Shaping a minibinder against a Spirosoma DUF695 protein

The target is a DUF695 domain-containing protein from Spirosoma: MNEPAYPLRSSPDRQTFAFLSVSPARIIAKQVLYDPIDEQVVNLALVDVMPDGRLADDVVSDNQDMPTVIATVVRTMFLFWDAYPEKLIYIQGRDTARTRFYRILISRELDRAQELFWIYGKRPDGQYERFVPDQLYTGFAFQLKSQSV

The starting design is a helical minibinder of 69 residues: DIFEELKEKSRKILEEPNISFDEFISKVAEIFFELADKIFEKGDKKKLREFAKEFNKYFDEILEIRKKQ

Predicted complex (target, then binder):
């Protein structure tokens, strides 16, 4: 894979990851959090810890390093799946603009990503379907292709 | 005491005024990951969040100092 990723640290249970987003302007500590929604589904959140202690719960980065941040998050997904290969990873934008942004990111990486995992879109009525570019979705789910042939 | 280790190690970086930006980043990363590893060994997610907050606050201040050089 040709994506540059930041170095990572993982909690022992592989449900929390930490890395540094680095540029000449800023050094920002970021975390990737995998929180159970139910027994088979976890929520993925990329968070910044604001200087005042609030969590910025989205994919946005202030360091203009979006490709590197995305590559880092994808690596945490595979590290998570190393421990929990059966679990589904879910993400949801906080608003329409963030959800559109996630759809665009998924569409850009779709061919390569689909070799490694299944991608689903959650329709406005709550039903999941296989991801289709240019469809309206309220969230996205990912499932590892871990089946041996 | 994680916060005291952060302050002590960060103070040593401030005592090296003529290191390159890359060397500065490397030392900062070593501090972050060393202390994050300690927090992860204890399994304390709340401590990690508090550590990241203090790290971001403290190194915002340090970066401003270095930019004035």
């Amino acid at each position: 894979m040709n994506e540059p990723a930041y170095p990572l640290r993982s909690s022992p249970d592989r449900q929390t990851f930490a890395f540094l987003s680095v540029s000449p302007a800023r050094i920002i500590a970021k975390q990737v959090l995998y929180d159970p929604i139910d027994e088979q589904v976890v929520n993925l959140a990329l968070v910044d810890v604001m200087p005042d202690g609030r969590l910025a719960d989205d994919v946005v980065s202030d360091n203009q390093d979006m490709p590197t941040v995305i590559a880092t998050v994808v690596r945490t997904m595979f590290l998570f799946w190393d421990a929990y290969p059966e679990k589904l990873i879910y993400i949801q934008g906080r608003d329409t603009a963030r959800t559109r942004f996630y759809r665009i990111l998924i569409s850009r990486e779709l061919d390569r990503a689909q070799e490694l995992f299944w991608i689903y879109g959650k329709r406005p009525d709550g039903q999941y379907e296989r991801f289709v570019p240019d469809q309206l979705y309220t969230g996205f789910a990912f499932q590892l292709k871990s089946q041996s042939v | 005491d994680i916060f005291e280790e952060l302050k002590e190690k960060s103070r040593k970086i401030l005592e090296e005024p003529n290191i390159s930006f890359d060397e500065f980043i490397s030392k900062v990363a070593e501090i972050f990951f060393e202390l994050a590893d300690k927090i992860f060994e204890k399994g304390d997610k709340k401590k990690l969040r508090e550590f990241a907050k203090e790290f971001n606050k403290y190194f915002d201040e340090i970066l401003e100092i270095r930019k004035k050089q």

The site lies mostly on the target's strands, which offer the nonpolar A18, F19, L20, V22, I27, A29 and V49, while loops contribute P7, R9, P24 and P51. The binder covers it with its second and third helices. All structures and outcomes here are computed predictions, untested by experiment. Each mutant is made from, and compared with, the best design so far, the incumbent.

In which direction does K53L shift affinity for the target? Neither; predicted affinity is about unchanged, and the incumbent stays. The lysine, in helix 3, lies against target V49 and G53, while leucine reaches only V49. A greasier side chain here seems to add nothing.

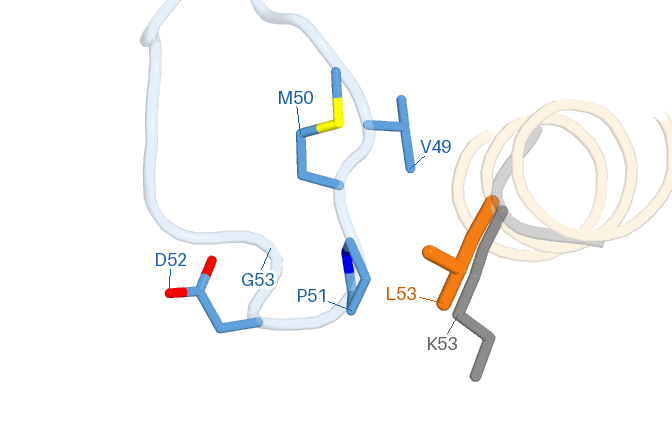
K53L beside target V49, P51 and G53, with the old side chain gray, the new one orange and target residues blue. Each close-up shows one of several predicted models, with close polar atoms joined by dashes; a bond that most other predictions lack is treated as absent in the text.

Does a mutant with F32Q and F33K bind less or more avidly than the incumbent? Far less avidly, by prediction. In helix 2, F32 covers target A18, L20 and A29, and F33 meets target P7, R9 and F19. With both rings replaced by polar chains, the binder cannot be placed reliably. Lost nonpolar burial is a likely cause, though the two changes are not separated.

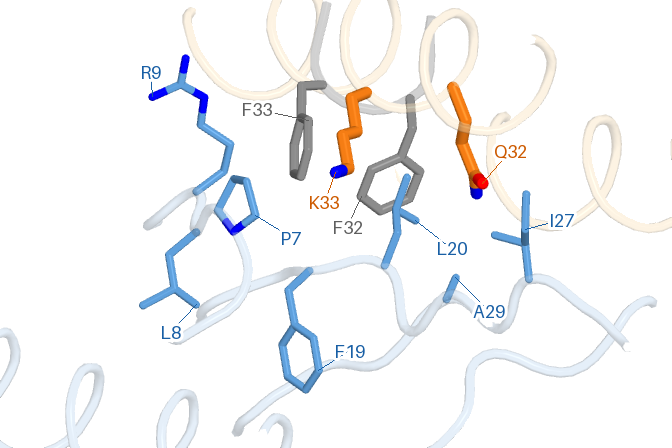
F32Q and F33K near target P7, R9, F19, L20 and A29.

With D37Q and K45E, would the binder hold on more firmly? No, its expected grip is much weaker. D37 in helix 2 forms a salt bridge with target R9, and K45 in helix 3 grazes target Q15 and T16. The mutant has no dependable binding position. Neutral glutamine cannot keep the salt bridge, but the charge reversal at 45 may also contribute.

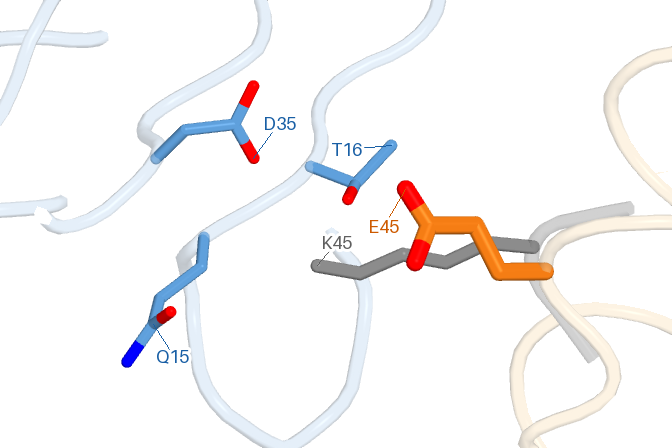
K45E near target Q15, T16 and D35, with the mutant laid onto the earlier design's pose.

Does L48I help or hurt? Neither, as modelled, so leucine stays. L48 in helix 3 rests on target Q31, whereas isoleucine only brushes T16, A18 and Q31. Elsewhere, binder D60 picks up target P51. Either of these equally sized side chains appears acceptable.

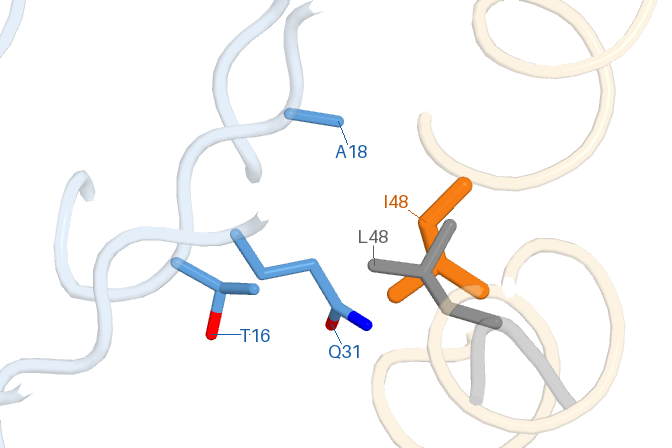
L48I beside target T16, A18 and Q31.

Would N56W be a gain or a loss for binding? A large predicted loss. This helix 3 asparagine sits against target A29 and hydrogen bonds to the backbone of A29 and V49. With tryptophan, no convincing complex emerges. The bulky ring probably cannot fit where the helix runs so close to the target.

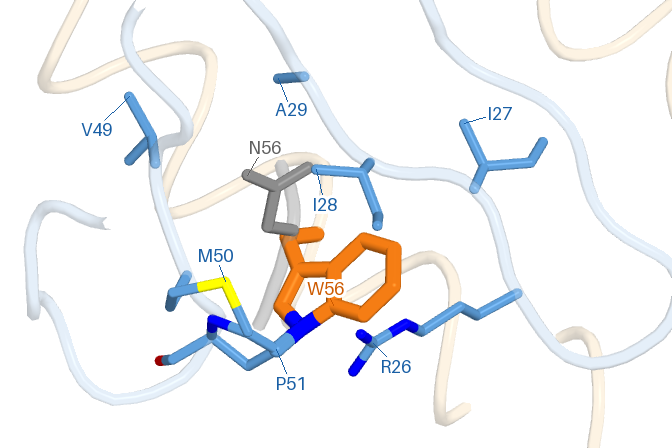
N56W among target I27, I28, A29, V49 and P51.

Which way does K53G move affinity? Upward; predicted affinity rises, and this mutant becomes the incumbent. Glycine gives up the lysine's packing against target V49 and G53 and only skims V49, M50 and P51. However, binder R49 now reaches target V49, and binder K57 reaches target P51. Since leucine made no difference, removing the side chain may be what lets the neighbours settle in, although binder F32 loses target A18.

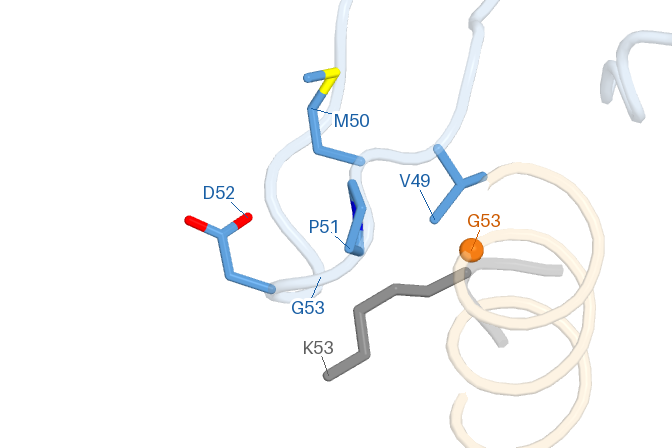
K53G facing target V49, M50 and P51.

Is the mutant carrying N56K and L63R a more or a less avid binder? Much less avid in the prediction, with no trustworthy placement on the target. The changes remove N56's hydrogen bonds to the target backbone and replace L63, further along helix 3, which leans on target R26. Lysine may be too long for its spot, and arginine may repel R26, but either could be responsible.

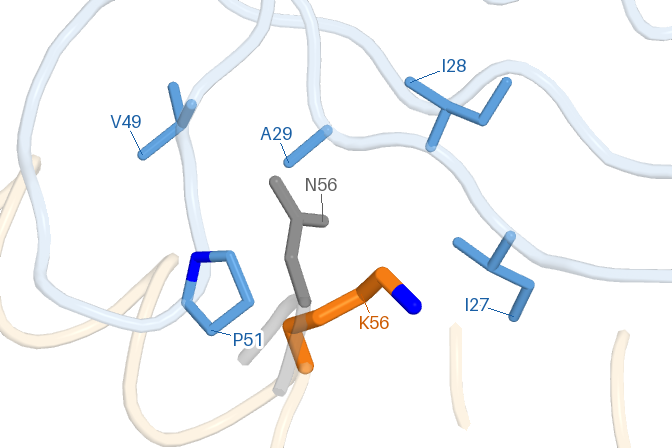
N56K near target I27, I28, A29 and V49.

Would R49K give a firmer hold? No, the modelled hold is about as firm as before, and arginine stays. Binder R49 in helix 3 touches target V49 and L55, while lysine keeps only L55. Binder A52 also loses target V49, but F32 regains target A18. Both long, positive side chains seem to serve.

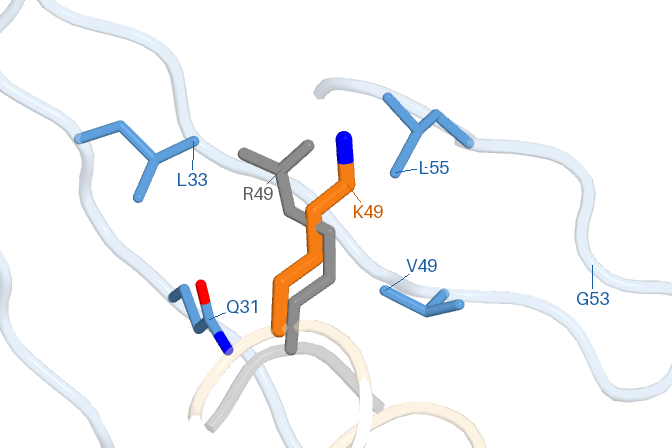
R49K near target Q31, V49 and L55.

Do F33H and D60N together help or hurt? They help predicted binding, and both pass into the incumbent. Histidine keeps the phenylalanine's contacts with target P7 and R9 but drops F19 and L20, while neighbouring binder F32 gains target A18 and F19. In helix 3, position 60 trades a salt bridge with target R26 for packing and a backbone hydrogen bond at I27. Asparagine's amide can donate a hydrogen bond, as charged aspartate cannot, which may offset contacts lost by binder R49 and F55. This pair alone cannot tell us which change matters.

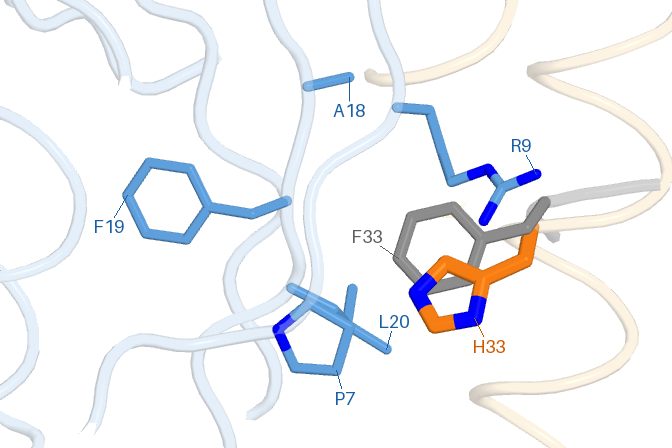
F33H beside target P7, R9, F19 and L20.

Is N56V a gain or a loss? A computed gain, and it is carried forward. Valine gives up the hydrogen bonds to the backbone of target A29 and V49 and nestles against I27 and A29. Those bonds are apparently dispensable. Taken with tryptophan and lysine, the result suggests that compactness matters here, and that a small nonpolar group suits these nonpolar neighbours.

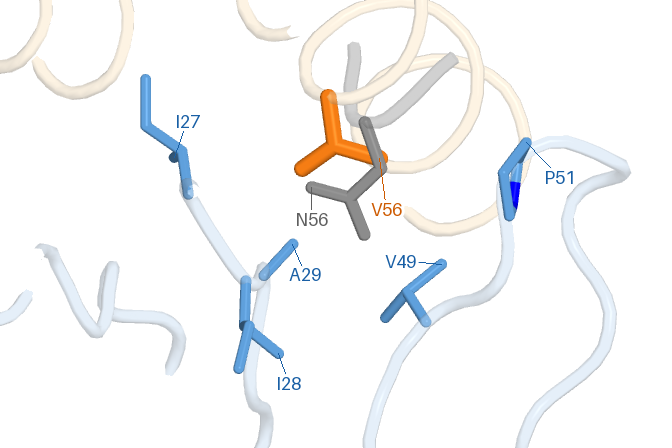
N56V among target I27, A29 and V49.

In which direction does L63H push affinity? Downward; affinity is expected to drop, so leucine stays. Histidine leaves target R26 to touch P24 and hydrogen bond to its backbone. The new bond seems a poor exchange for leucine lying along the arginine.

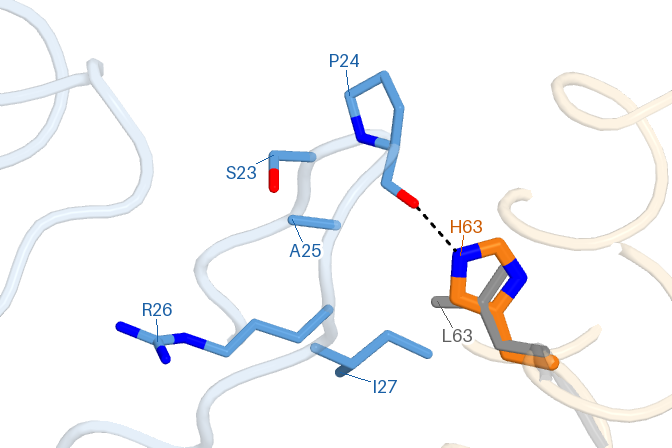
L63H near target P24, A25 and R26.

Does the reversal H33F make binding less or more avid? About equally avid, by prediction, so histidine remains. Phenylalanine adds target L8 and F19 to P7 and R9, but binder F32 loses F19, as though the rings share one surface. Binder K45 also gains a salt bridge with target D13. The tie suggests that D60N supplied the earlier pair's benefit.

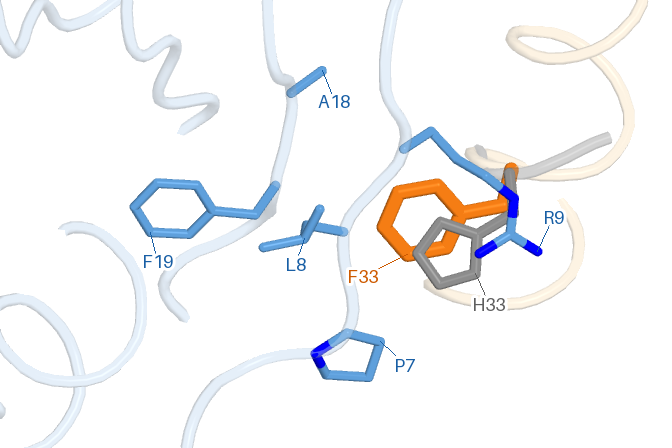
H33F beside target P7, L8, R9 and F19.

With N60R, would the binder grip more firmly? No, far less firmly in the model. Arginine abandons the packing and backbone hydrogen bond at target I27 and lies on P51. Binder V56 also moves from target I27 to P51, and binder K67 loses its bond to the backbone of target P24. The long side chain may unseat helix 3, and new contacts from binder K45 to target D13 and T16 do not compensate.

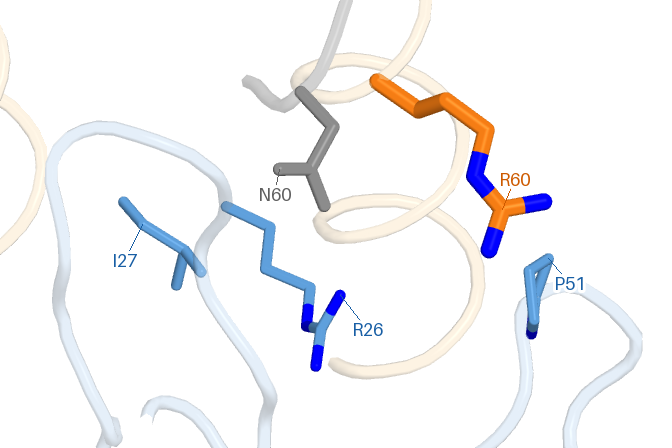
N60R with target R26, I27 and P51.

Do F59Y and N60L help or hurt? They hurt predicted binding badly. F59 in helix 3 only grazes target I27, while N60 bonds to its backbone, and neither replacement keeps a lasting contact with the target. The surrounding contacts shift just as with N60R, which points to the missing asparagine, although the tyrosine may share the blame.

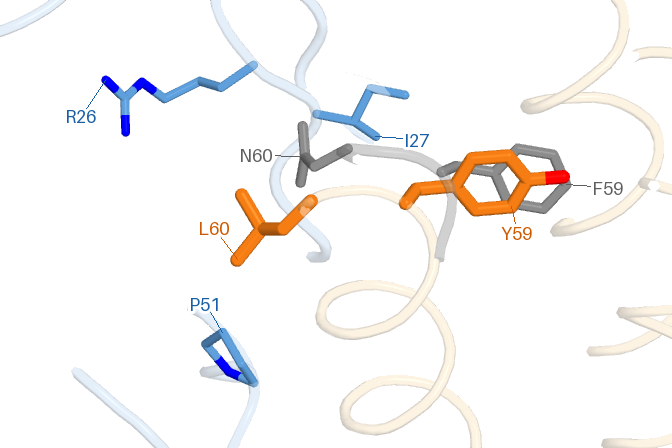
N60L and F59Y near target R26, I27 and P51.

Would F32L bring a gain or a loss? A heavy loss in computed binding. F32 spans target A18, F19 and L20, and with leucine the binder's position becomes uncertain. Leucine is nonpolar too, so this patch probably needs the breadth of a flat ring.

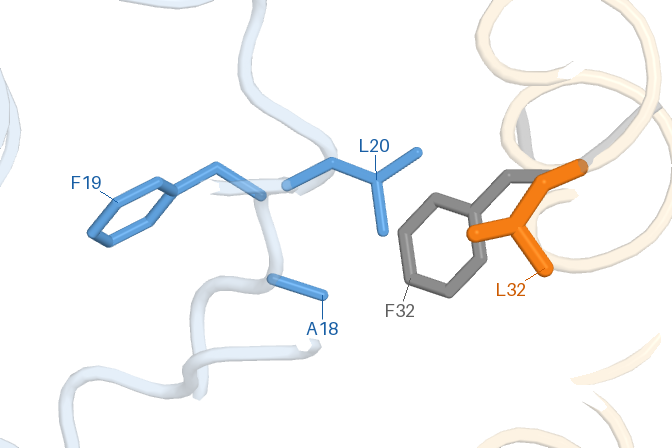
F32L over target A18, F19 and L20.

Which way does Y58V shift affinity? Upward, according to the prediction, and the mutant becomes the incumbent. Neither tyrosine nor valine at this helix 3 position touches the target consistently, so the contacts do not explain the result.

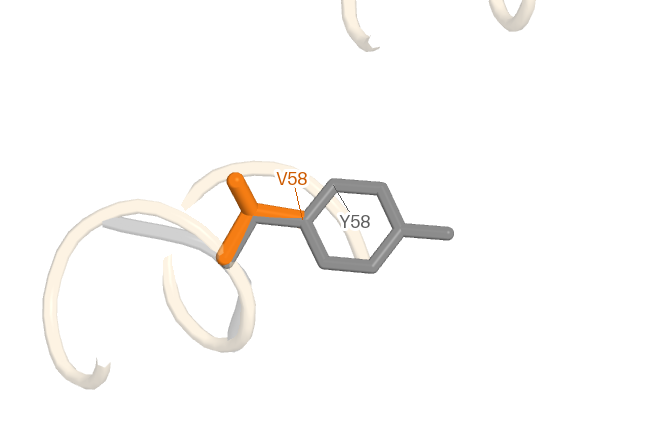
Y58V, with no target residue close enough to be drawn.

This incumbent is the best design overall. It carries F33H, K53G, N56V, Y58V and D60N, and is predicted to bind far better than the start, with a confidently modelled interface.

Its sequence is: DIFEELKEKSRKILEEPNISFDEFISKVAEIFHELADKIFEKGDKKKLREFAGEFVKVFNEILEIRKKQ

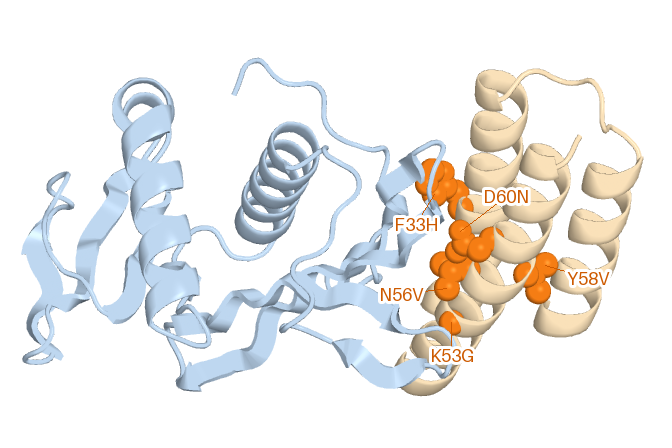
The final complex, with the target pale blue, the binder pale orange and side chains that differ from the start as orange spheres.

What, then, does this target want from a binder? In helix 2, the predictions favor phenylalanine at 32 over target A18, F19 and L20, and either histidine or phenylalanine at 33 against target P7 and R9. Aspartate at 37 pairs with target R9, though it is never changed alone. Binder F21, I25, F40, A52 and F55 supply further nonpolar packing, and K67 bonds to the backbone of target P24 and A25, but no mutant tests these positions.

In helix 3, the predictions favor small residues near the target's strands: glycine at 53, valine at 56 against target I27 and A29, and asparagine at 60 to bond with the I27 backbone. They prefer leucine at 63 beside target R26 and, for unclear reasons, valine at 58, while 48 and 49 tolerate conservative changes. They weigh against removing the ring at 32, crowding 56 with a large side chain, giving up the asparagine at 60, or putting a polar residue at 63.